Target, an Hpt domain-containing protein from unclassified Betaproteobacteria: MKSFATVVASEMTRMPPARPHTYNDFDLAAVRDVIGERPDVLLELVMLANKVGGEQMAEVNASAAARDLARLRFAAHNLRNTLTFLHATKAMAVAERVESLATHHEYVIPSELLMQLNVAFEDVLADLSYFFQFES

Starting nanobody (VHH): QVQLVESGGGLVQAGGSLRLSCAASGYTSSILSTGWYRQAPGKERELVAGIRIGNGVTYYADSVKGRFTISRDNAKNTVYLQMNSLKPEDTAVYYCAARVDDPSLERYWGQGTQVTVSS

Here is the predicted structure of the unmutated complex.
């Protein structure tokens, strides 16, 4: 019978080709503070990032496509909070910029900024997965 | 429960090649990933190469890219590290380790195999 660890690993194994082994957005000391040397807690963190963060990222994309700035502000705020909890400071900064632009109503959200956020978020997921699989 | 046994280490001249094997035995549900790690005297253990079993995605340390290749033989439950163009800096004890899908979620380690690269 497959465990949560197997389900998460299976979902990650369906992902595209090899990821860089150099961390892009990962704070080892902060992650260790959260997980306390427990791989089960680390797995929960990986699952949180994938499920909750993934839903939040999808909501950012959907609200941007709908040109709904109030909805986008709320979605970007939620994603930023999740990234803050994960100590993913690079991705958090990009989410903050999206939130700020959506708040001011004076700018169309640049498609390049949204792409940057999506890439930054995927880098966070990849770094956490790598740490769980090989370095934790 | 899971036992990992490394083999294939030894003494080799610089520029030479070795192939390390990591054979898994014992009852296991699933191996999620297998990594080759090395530890030189006075240094911390470092990941050299890793493979995720489900999708075959591989990872390499920058110091070994293009020279080392990790692979898996599913039929024999064995993971290999092909090491080419060996350098004295590659001298270390090499360990394999596996993340297993069991309730502990612990990484299981082999005993290690010595690789020595002479000038």
């Amino acid at each position: 019978m497959k465990s949560f660890a197997t389900v998460v690993a299976s979902e990650m194994t369906r992902m595209p080709p090899a990821r860089p082994h150099t961390y892009n957005d990962f704070d080892l000391a902060a992650v260790r503070d959260v997980i306390g040397e427990r791989p089960d807690v680390l797995l929960e963190l990986v699952m949180l990032a994938n499920k909750v963060g993934g839903e939040q990222m999808a909501e950012v994309n959907a609200s941007a496509a709908a040109r709904d700035l109030a909805r986008l502000r709320f979605a970007a705020h939620n994603l930023r909070n999740t990234l803050t909890f994960l100590h993913a400071t690079k991705a958090m900064a990009v989410a903050e910029r999206v939130e700020s632009l959506a708040t001011h109503h004076e700018y169309v959200i640049p498609s390049e900024l949204l792409m940057q956020l999506n890439v930054a978020f995927e880098d966070v997921l990849a770094d956490l997965s790598y740490f769980f699989q090989f370095e934790s | 429960q899971v036992q990992l046994v490394e083999s294939g280490g030894g003494l080799v001249q610089a520029g030479g090649s070795l192939r390390l094997s990591c054979a898994a035995s014992g009852y296991t549900s699933s191996i999620l990933s297998t990594g080759w790690y090395r530890q030189a005297p006075g240094k911390e253990r470092e990941l050299v190469a890793g493979i995720r079993i489900g999708n075959g995605v591989t990872y390499y340390a920058d110091s070994v890219k293009g020279r080392f290749t990790i692979s898996r033989d599913n039929a024999k439950n064995t993971v290999y590290l092909q090491m080419n163009s060996l350098k004295p800096e590659d001298t270390a004890v090499y360990y394999c380790a596996a993340r297993v899908d069991d309730p502990s979620l612990e990484r299981y380690w082999g005993q290690g195999t010595q690789v020595t690269v002479s000038s």

The site centred on the target's C-terminal helix, at Tyr130, Phe132, Gln133 and Phe134, and took in the terminal Ser136 and a second helical patch of Pro39, Asp40 and Leu43. The binder met it with all three CDR loops and the framework residues Tyr37 and Leu47. Residues are numbered sequentially along each chain, without an antibody scheme. All structures and outcomes described here were predicted by computer, and none was measured.

The first mutant was R107T, in CDR3. Binder Arg107 had hydrogen-bonded to the target backbone at Phe132, Gln133 and Ser136 while lying against Phe134. The modelled interface deteriorated sharply, and the binder could no longer be placed reliably. Arginine suits the exposed carbonyl oxygens at the end of a helix, and threonine was probably too short to reach them.

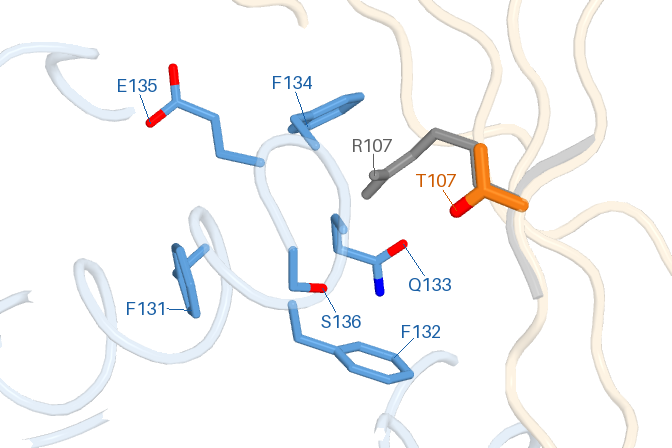
R107T beside target residues Phe131 to Ser136, with the old side chain in gray, the new one in orange and the target in blue. Here and below, any dashes link polar atoms that lie close in one sampled model; the description keeps to bonds found in a majority of the models.

Next came L32F/R52Y/Y59I. In CDR1, Leu32 had only grazed target Gln133. In CDR2, Arg52 and Tyr59 had both rested on target Phe134, with Tyr59 also meeting target Tyr130. The modelled interface deteriorated, leaving no dependable pose. Losing the ring at 59 may have spoiled aromatic packing, though the three changes could not be separated.

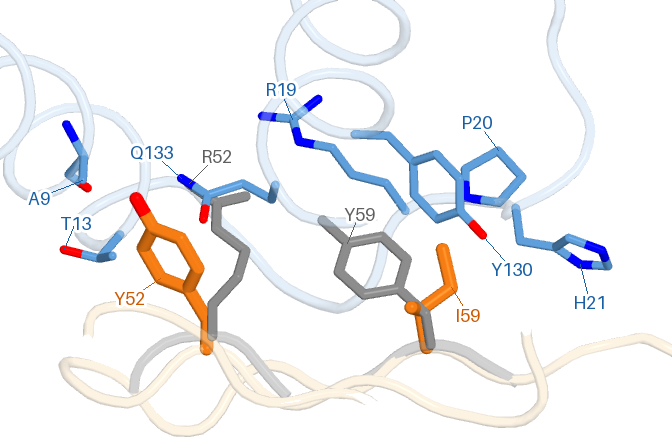
R52Y and Y59I near target Arg19, Pro20, His21, Tyr130 and Gln133.

T34D/Y59W/R99N altered one residue in each CDR. Thr34 had brushed target Phe134, and Tyr59 had lain against target Tyr130 and Phe134. Arg99 had leaned on target Phe132 and hydrogen-bonded to its backbone and to Ser136. A large deterioration followed, with no trustworthy placement. Asparagine may have fallen short of the arginine's partners, and aspartate at 34, a position that usually faces inward, may have disturbed the fold.

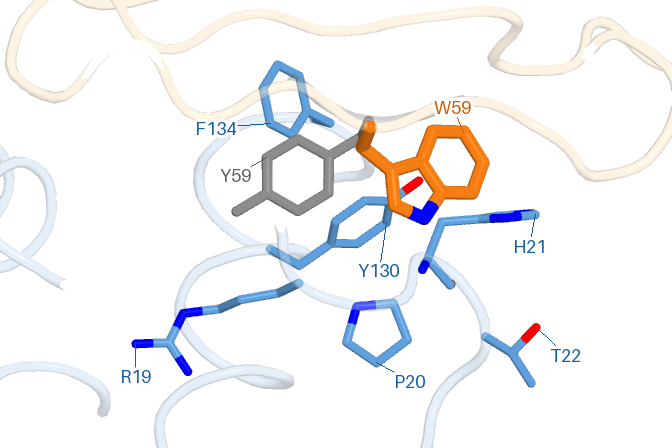
Y59W with target Arg19 to Thr22, Tyr130 and Phe134.

In R52Y/N55L/R107Y, tyrosines replaced two binder arginines that touched target Phe134, including the one at 107 that bonded to the helix end. Asn55 in CDR2 had no regular partner. The modelled interface deteriorated, and its geometry became uncertain. Tyrosine offers a packing surface but only one hydrogen-bond donor, so it was probably an incomplete substitute at 107.

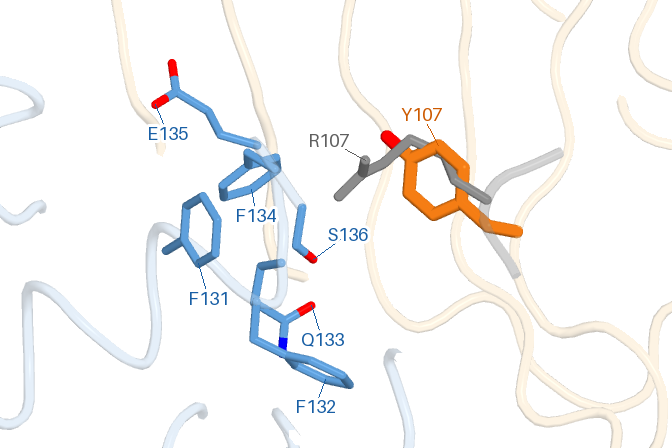
R107Y alongside the target stretch from Phe131 to Ser136.

G50L/R52M/L105V involved both parts of the site. Gly50 in CDR2 had just reached target Phe134, Arg52 had rested on that ring, and Leu105 in CDR3 had covered target Pro39, Asp40 and Leu43. Here the modelled interface deteriorated severely, and no clear pose emerged. Leucine at 50 may have crowded the ring, while the shorter valine may have covered less of the second patch.

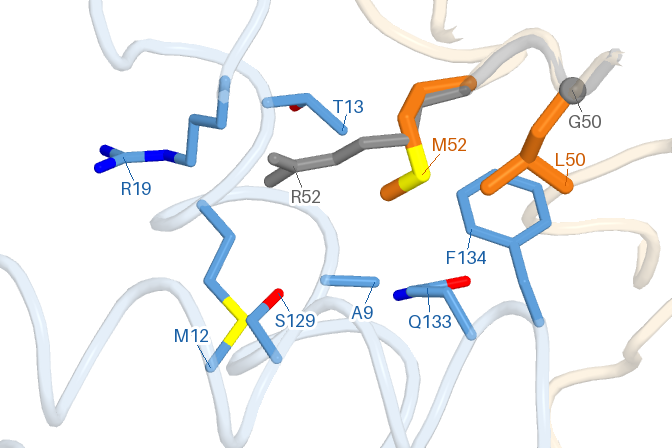
R52M and G50L near target Arg19, Ser129, Gln133 and Phe134.

T34N/Y59F/R107N changed three binder neighbours of target Phe134: the lightly touching Thr34, Tyr59, which also met target Tyr130, and the backbone-bonding Arg107. The deterioration was large, with no reliable complex to inspect. Shortening residue 107 had been damaging by itself and could account for this, so little was learned about phenylalanine at 59.

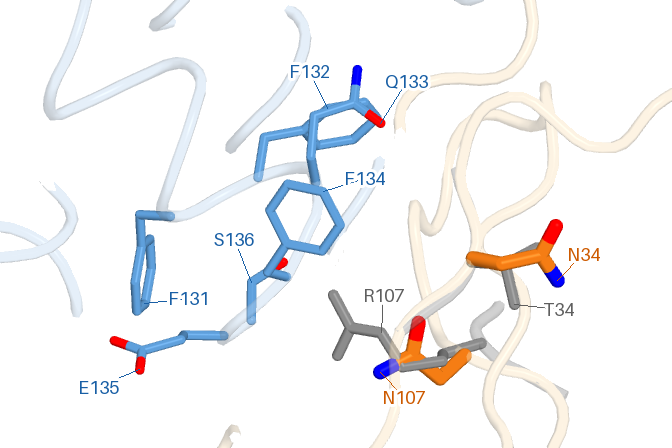
R107N and T34N with target Phe131 to Ser136.

The starting design next received T34I/R52K/D102T. Thr34 had skimmed target Phe134 and Arg52 had pressed against it, while Asp102 in CDR3 had no consistent contact. The modelled interface improved, making this the best design so far. In a shifted pose, Lys52 hydrogen-bonded to target Ser129 and lay along Gln133, and binder Leu105 now reached target Phe132. Ile34 remained marginal and Thr102 found no steady partner. The repositioning may have helped, but no single change could be credited, and all three were carried forward.

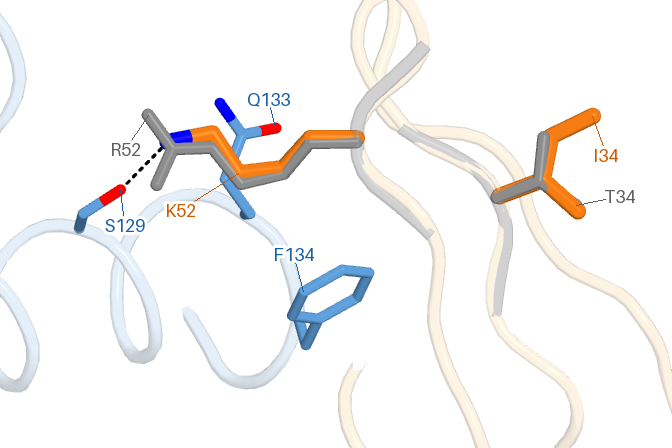
R52K and T34I with target Ser129, Gln133 and Phe134.

L32F/Y59S/R107Y was made on that background, where Leu32 sat against target Phe132. Tyr59 still met target Tyr130 and Phe134, and Arg107 bonded to the target backbone at Gln133 and Ser136. The modelled interface deteriorated greatly and gave no credible pose. The likely cause was losing an aromatic ring and the arginine's hydrogen bonds together.

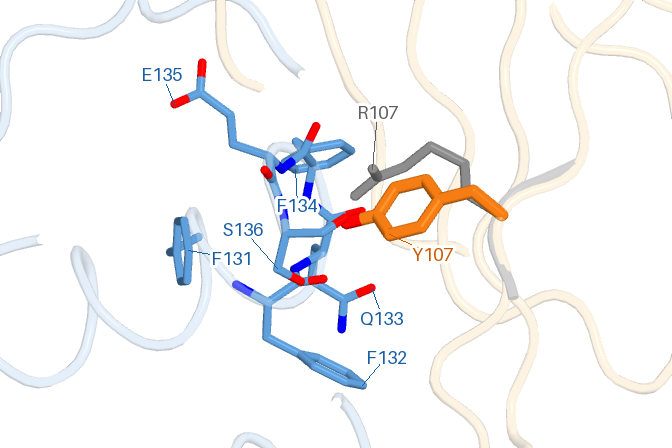
R107Y at the target's C-terminal residues, Phe131 to Ser136.

K52V/V57R/L105F followed. Lys52 had engaged target Ser129 and Gln133, Val57 in CDR2 had no stable partner, and Leu105 had covered target Pro39, Asp40, Leu43 and Phe132. The modelled interface improved, and all three changes were kept. With the pose adjusted, Val52 nestled against target Gln133 and Phe134, Phe105 occupied the leucine's patch, and Arg57 just reached target Glu122 and Ala126. New hydrogen bonds joined binder Tyr59 to the backbone of target Ala126 and binder Asp62 to target Thr22, while Arg99 moved its packing from target Phe132 to Gln133. Better nonpolar fit at 52 and 105 was a plausible reason, although neither change was tested alone.

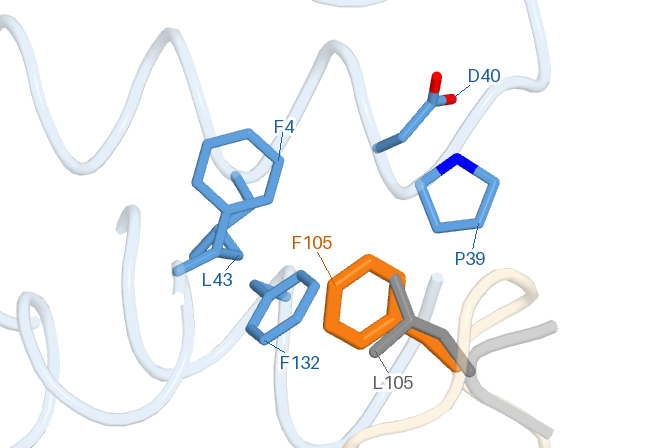
L105F among target Phe4, Pro39, Asp40, Leu43 and Phe132.

L32K/F105L/R107L replaced Leu32, which lay on target Phe132, Phe105, which covered the patch around target Leu43, and Arg107, which bonded to the helix end. The modelled interface deteriorated steeply from the best design so far, and the binder's position was unresolved. Leucine at 105 had been workable earlier, so suspicion fell more on the lost donors at 107 and the charge introduced beside target Phe132.

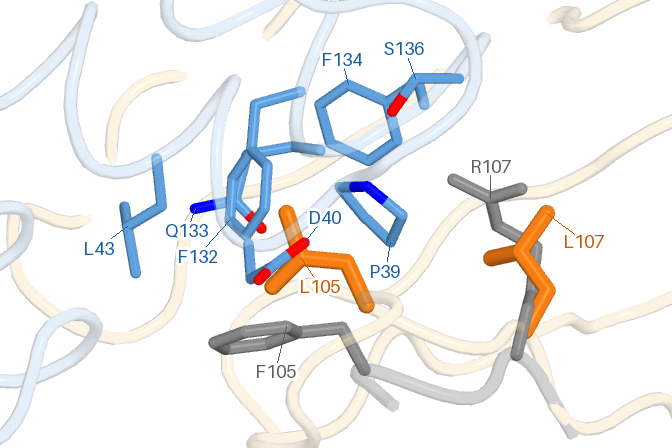
F105L and R107L with target Pro39, Asp40, Leu43, Phe132 to Phe134, and Ser136.

I34L/G35D/G50T changed two CDR1 residues and one in CDR2, each in only glancing contact with target Phe134. The result was a large deterioration without a dependable pose. The glycines may have mattered because they left room for the target's ring, which added side chains, especially a charged one, could obstruct.

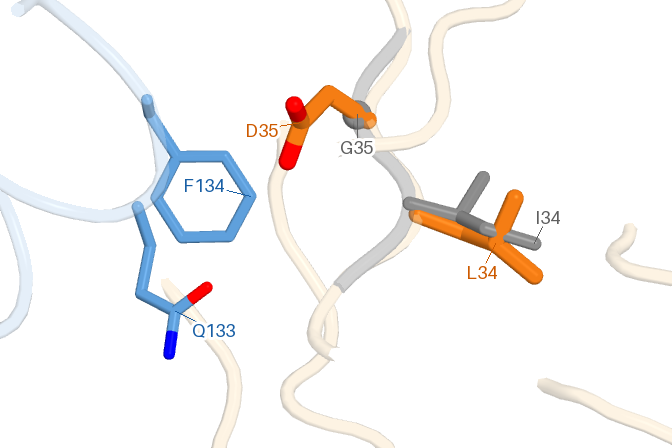
I34L and G35D beside target Gln133 and Phe134.

Y59G removed the binder side chain that lay against target Tyr130 and Phe134 and hydrogen-bonded to the backbone of Ala126. The modelled interface deteriorated sharply, and no placement was convincing. This single change suggested that the side chain at 59 was a main support, though glycine might also have loosened the local backbone.

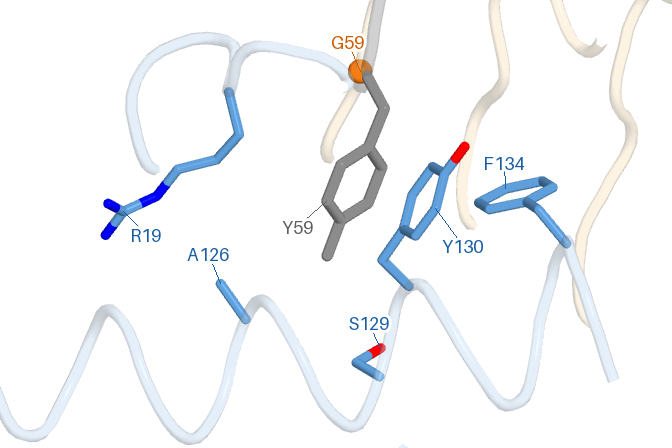
Y59G with target Arg19, Ala126, Ser129, Tyr130 and Phe134.

Then came L32P/R99V/S104P. Leu32 had contacted target Phe132, Arg99 had hydrogen-bonded to target Phe132 and Ser136 while touching Gln133, and Ser104 in CDR3 had grazed target Pro39. Deterioration was severe, and the new contacts could not be assigned. Valine has no side-chain donors to replace those of arginine, and the prolines may have distorted their loops.

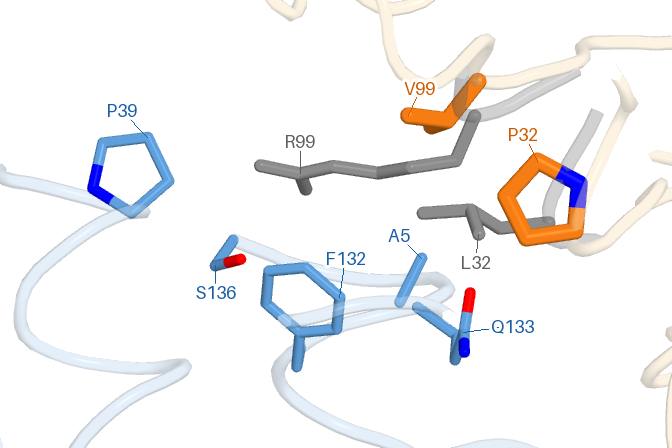
R99V and L32P near target Ala5, Pro39, Phe132, Gln133 and Ser136.

Y59W put a larger ring in place of the tyrosine spanning target Ala126, Tyr130 and Phe134. The modelled interface held about level, and tyrosine was retained. In a shifted pose, Trp59 lay across target Ala126, Ser129, Tyr130 and Phe134 without the backbone hydrogen bond. Either that bond mattered less than the aromatic surface, or broader packing made up for it.

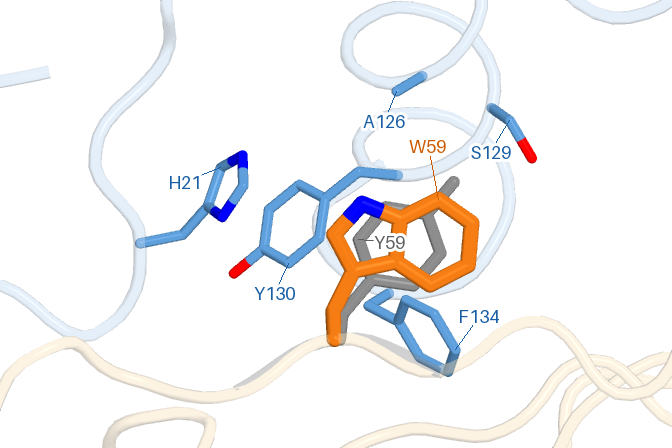
Y59W with target His21, Ala126, Ser129, Tyr130 and Phe134.

Y59I exchanged the same tyrosine, with its ring contacts and backbone bond, for a branched aliphatic residue. The modelled interface deteriorated. Ile59 still touched target Tyr130 and Phe134 and added Pro20, but lost the bond to Ala126. New contacts from binder Leu32, Arg57 and Phe105 to target Thr6, Met15 and Ala5, respectively, did not compensate. Taken with glycine and tryptophan, this suggested that nonpolar bulk did part of the job at 59 and a broad ring did it better.

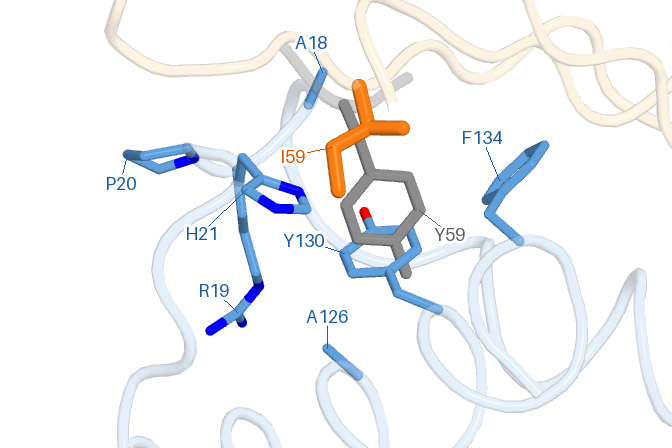
Y59I near target Ala18 to His21, Ala126, Tyr130 and Phe134.

N55D placed a negative charge at a CDR2 position with no persistent target contact. The modelled interface improved, and this mutant became the best design so far. Asp55 had no steady partner on the target either, but the pose moved, and binder Arg57 formed a salt bridge with target Glu122 and settled against Leu125. The benefit seemed indirect, perhaps through a loop conformation that positioned the arginine better.

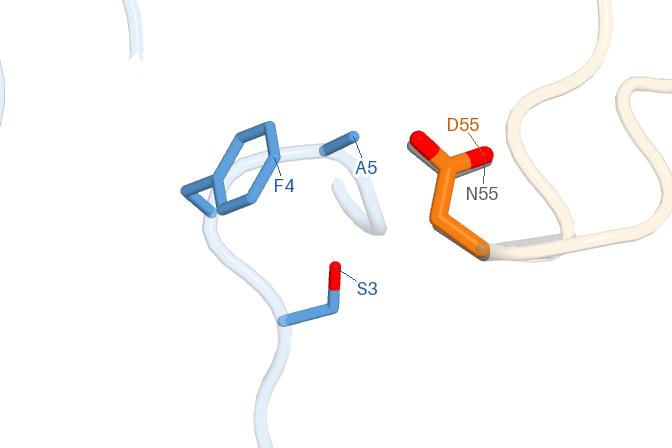
N55D with target Ser3, Phe4 and Ala5.

I34M gave CDR1 a longer, more flexible side chain where isoleucine had scarcely met target Phe134. The modelled interface was essentially unchanged, so Ile34 stayed. Although the pose shifted, Met34 was just as peripheral, and binder Arg57 lost its packing against target Leu125. That contact alone was apparently not decisive.

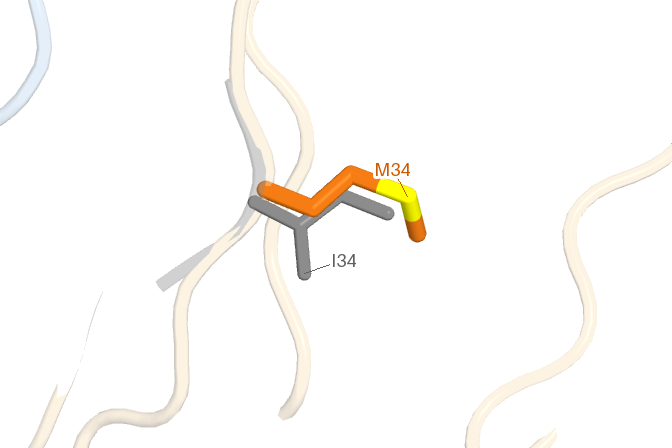
I34M, with no target residue near enough to be drawn.

L32M replaced the CDR1 leucine resting on target Phe132. The modelled interface neither improved nor deteriorated appreciably, and the change was not kept. After a shift in pose, Met32 touched target Leu43 as well as Phe132. Either nonpolar side chain seemed adequate, and the extra contact brought no evident benefit.

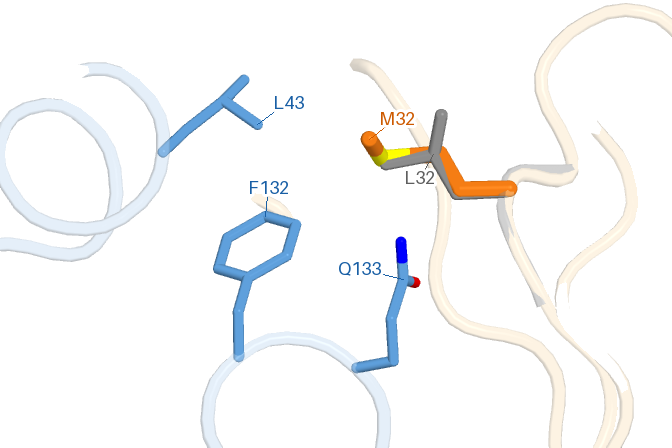
L32M beside target Leu43, Phe132 and Gln133.

The best design overall was the N55D mutant, which carried T34I/R52V/N55D/V57R/D102T/L105F relative to the start. Its modelled interface was greatly improved, though predicted with only moderate confidence.

Final sequence: QVQLVESGGGLVQAGGSLRLSCAASGYTSSILSIGWYRQAPGKERELVAGIVIGDGRTYYADSVKGRFTISRDNAKNTVYLQMNSLKPEDTAVYYCAARVDTPSFERYWGQGTQVTVSS

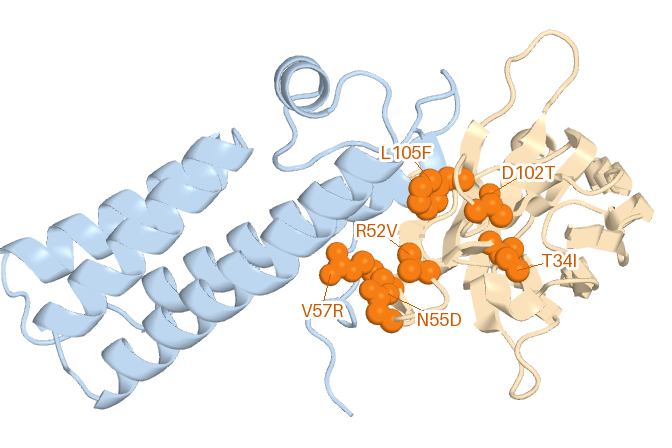
The whole final complex, with the target in pale blue, the binder in pale orange and the side chains that differ from the start as orange spheres.

For this target, the predictions favored a binder that surrounded target Phe134 and supplied hydrogen bonds to the end of its helix. Binder Leu47, Val52 and Tyr59 packed around that ring, Tyr37 bonded to its backbone, and Ser33 bonded to target Gln133. Arginines at 99 and 107 provided long-reaching donors for the target's terminal backbone, with the clearer evidence for 107. Position 59 called for an aromatic residue, tyrosine and tryptophan doing about equally well.

Around that core, the favored design had phenylalanine at 105 over target Pro39, Asp40, Leu43 and Phe132, and leucine at 32, where methionine also served. Binder Arg57 paired with target Glu122 once Asp55 was present. The predictions argued against shortening Arg107 or removing the ring at 59. Less certainly, because these changes came only in combinations, they also argued against replacing Arg99, adding side chains at Gly35 and Gly50, putting charges at 32 or 34, and introducing prolines into the contacting loops.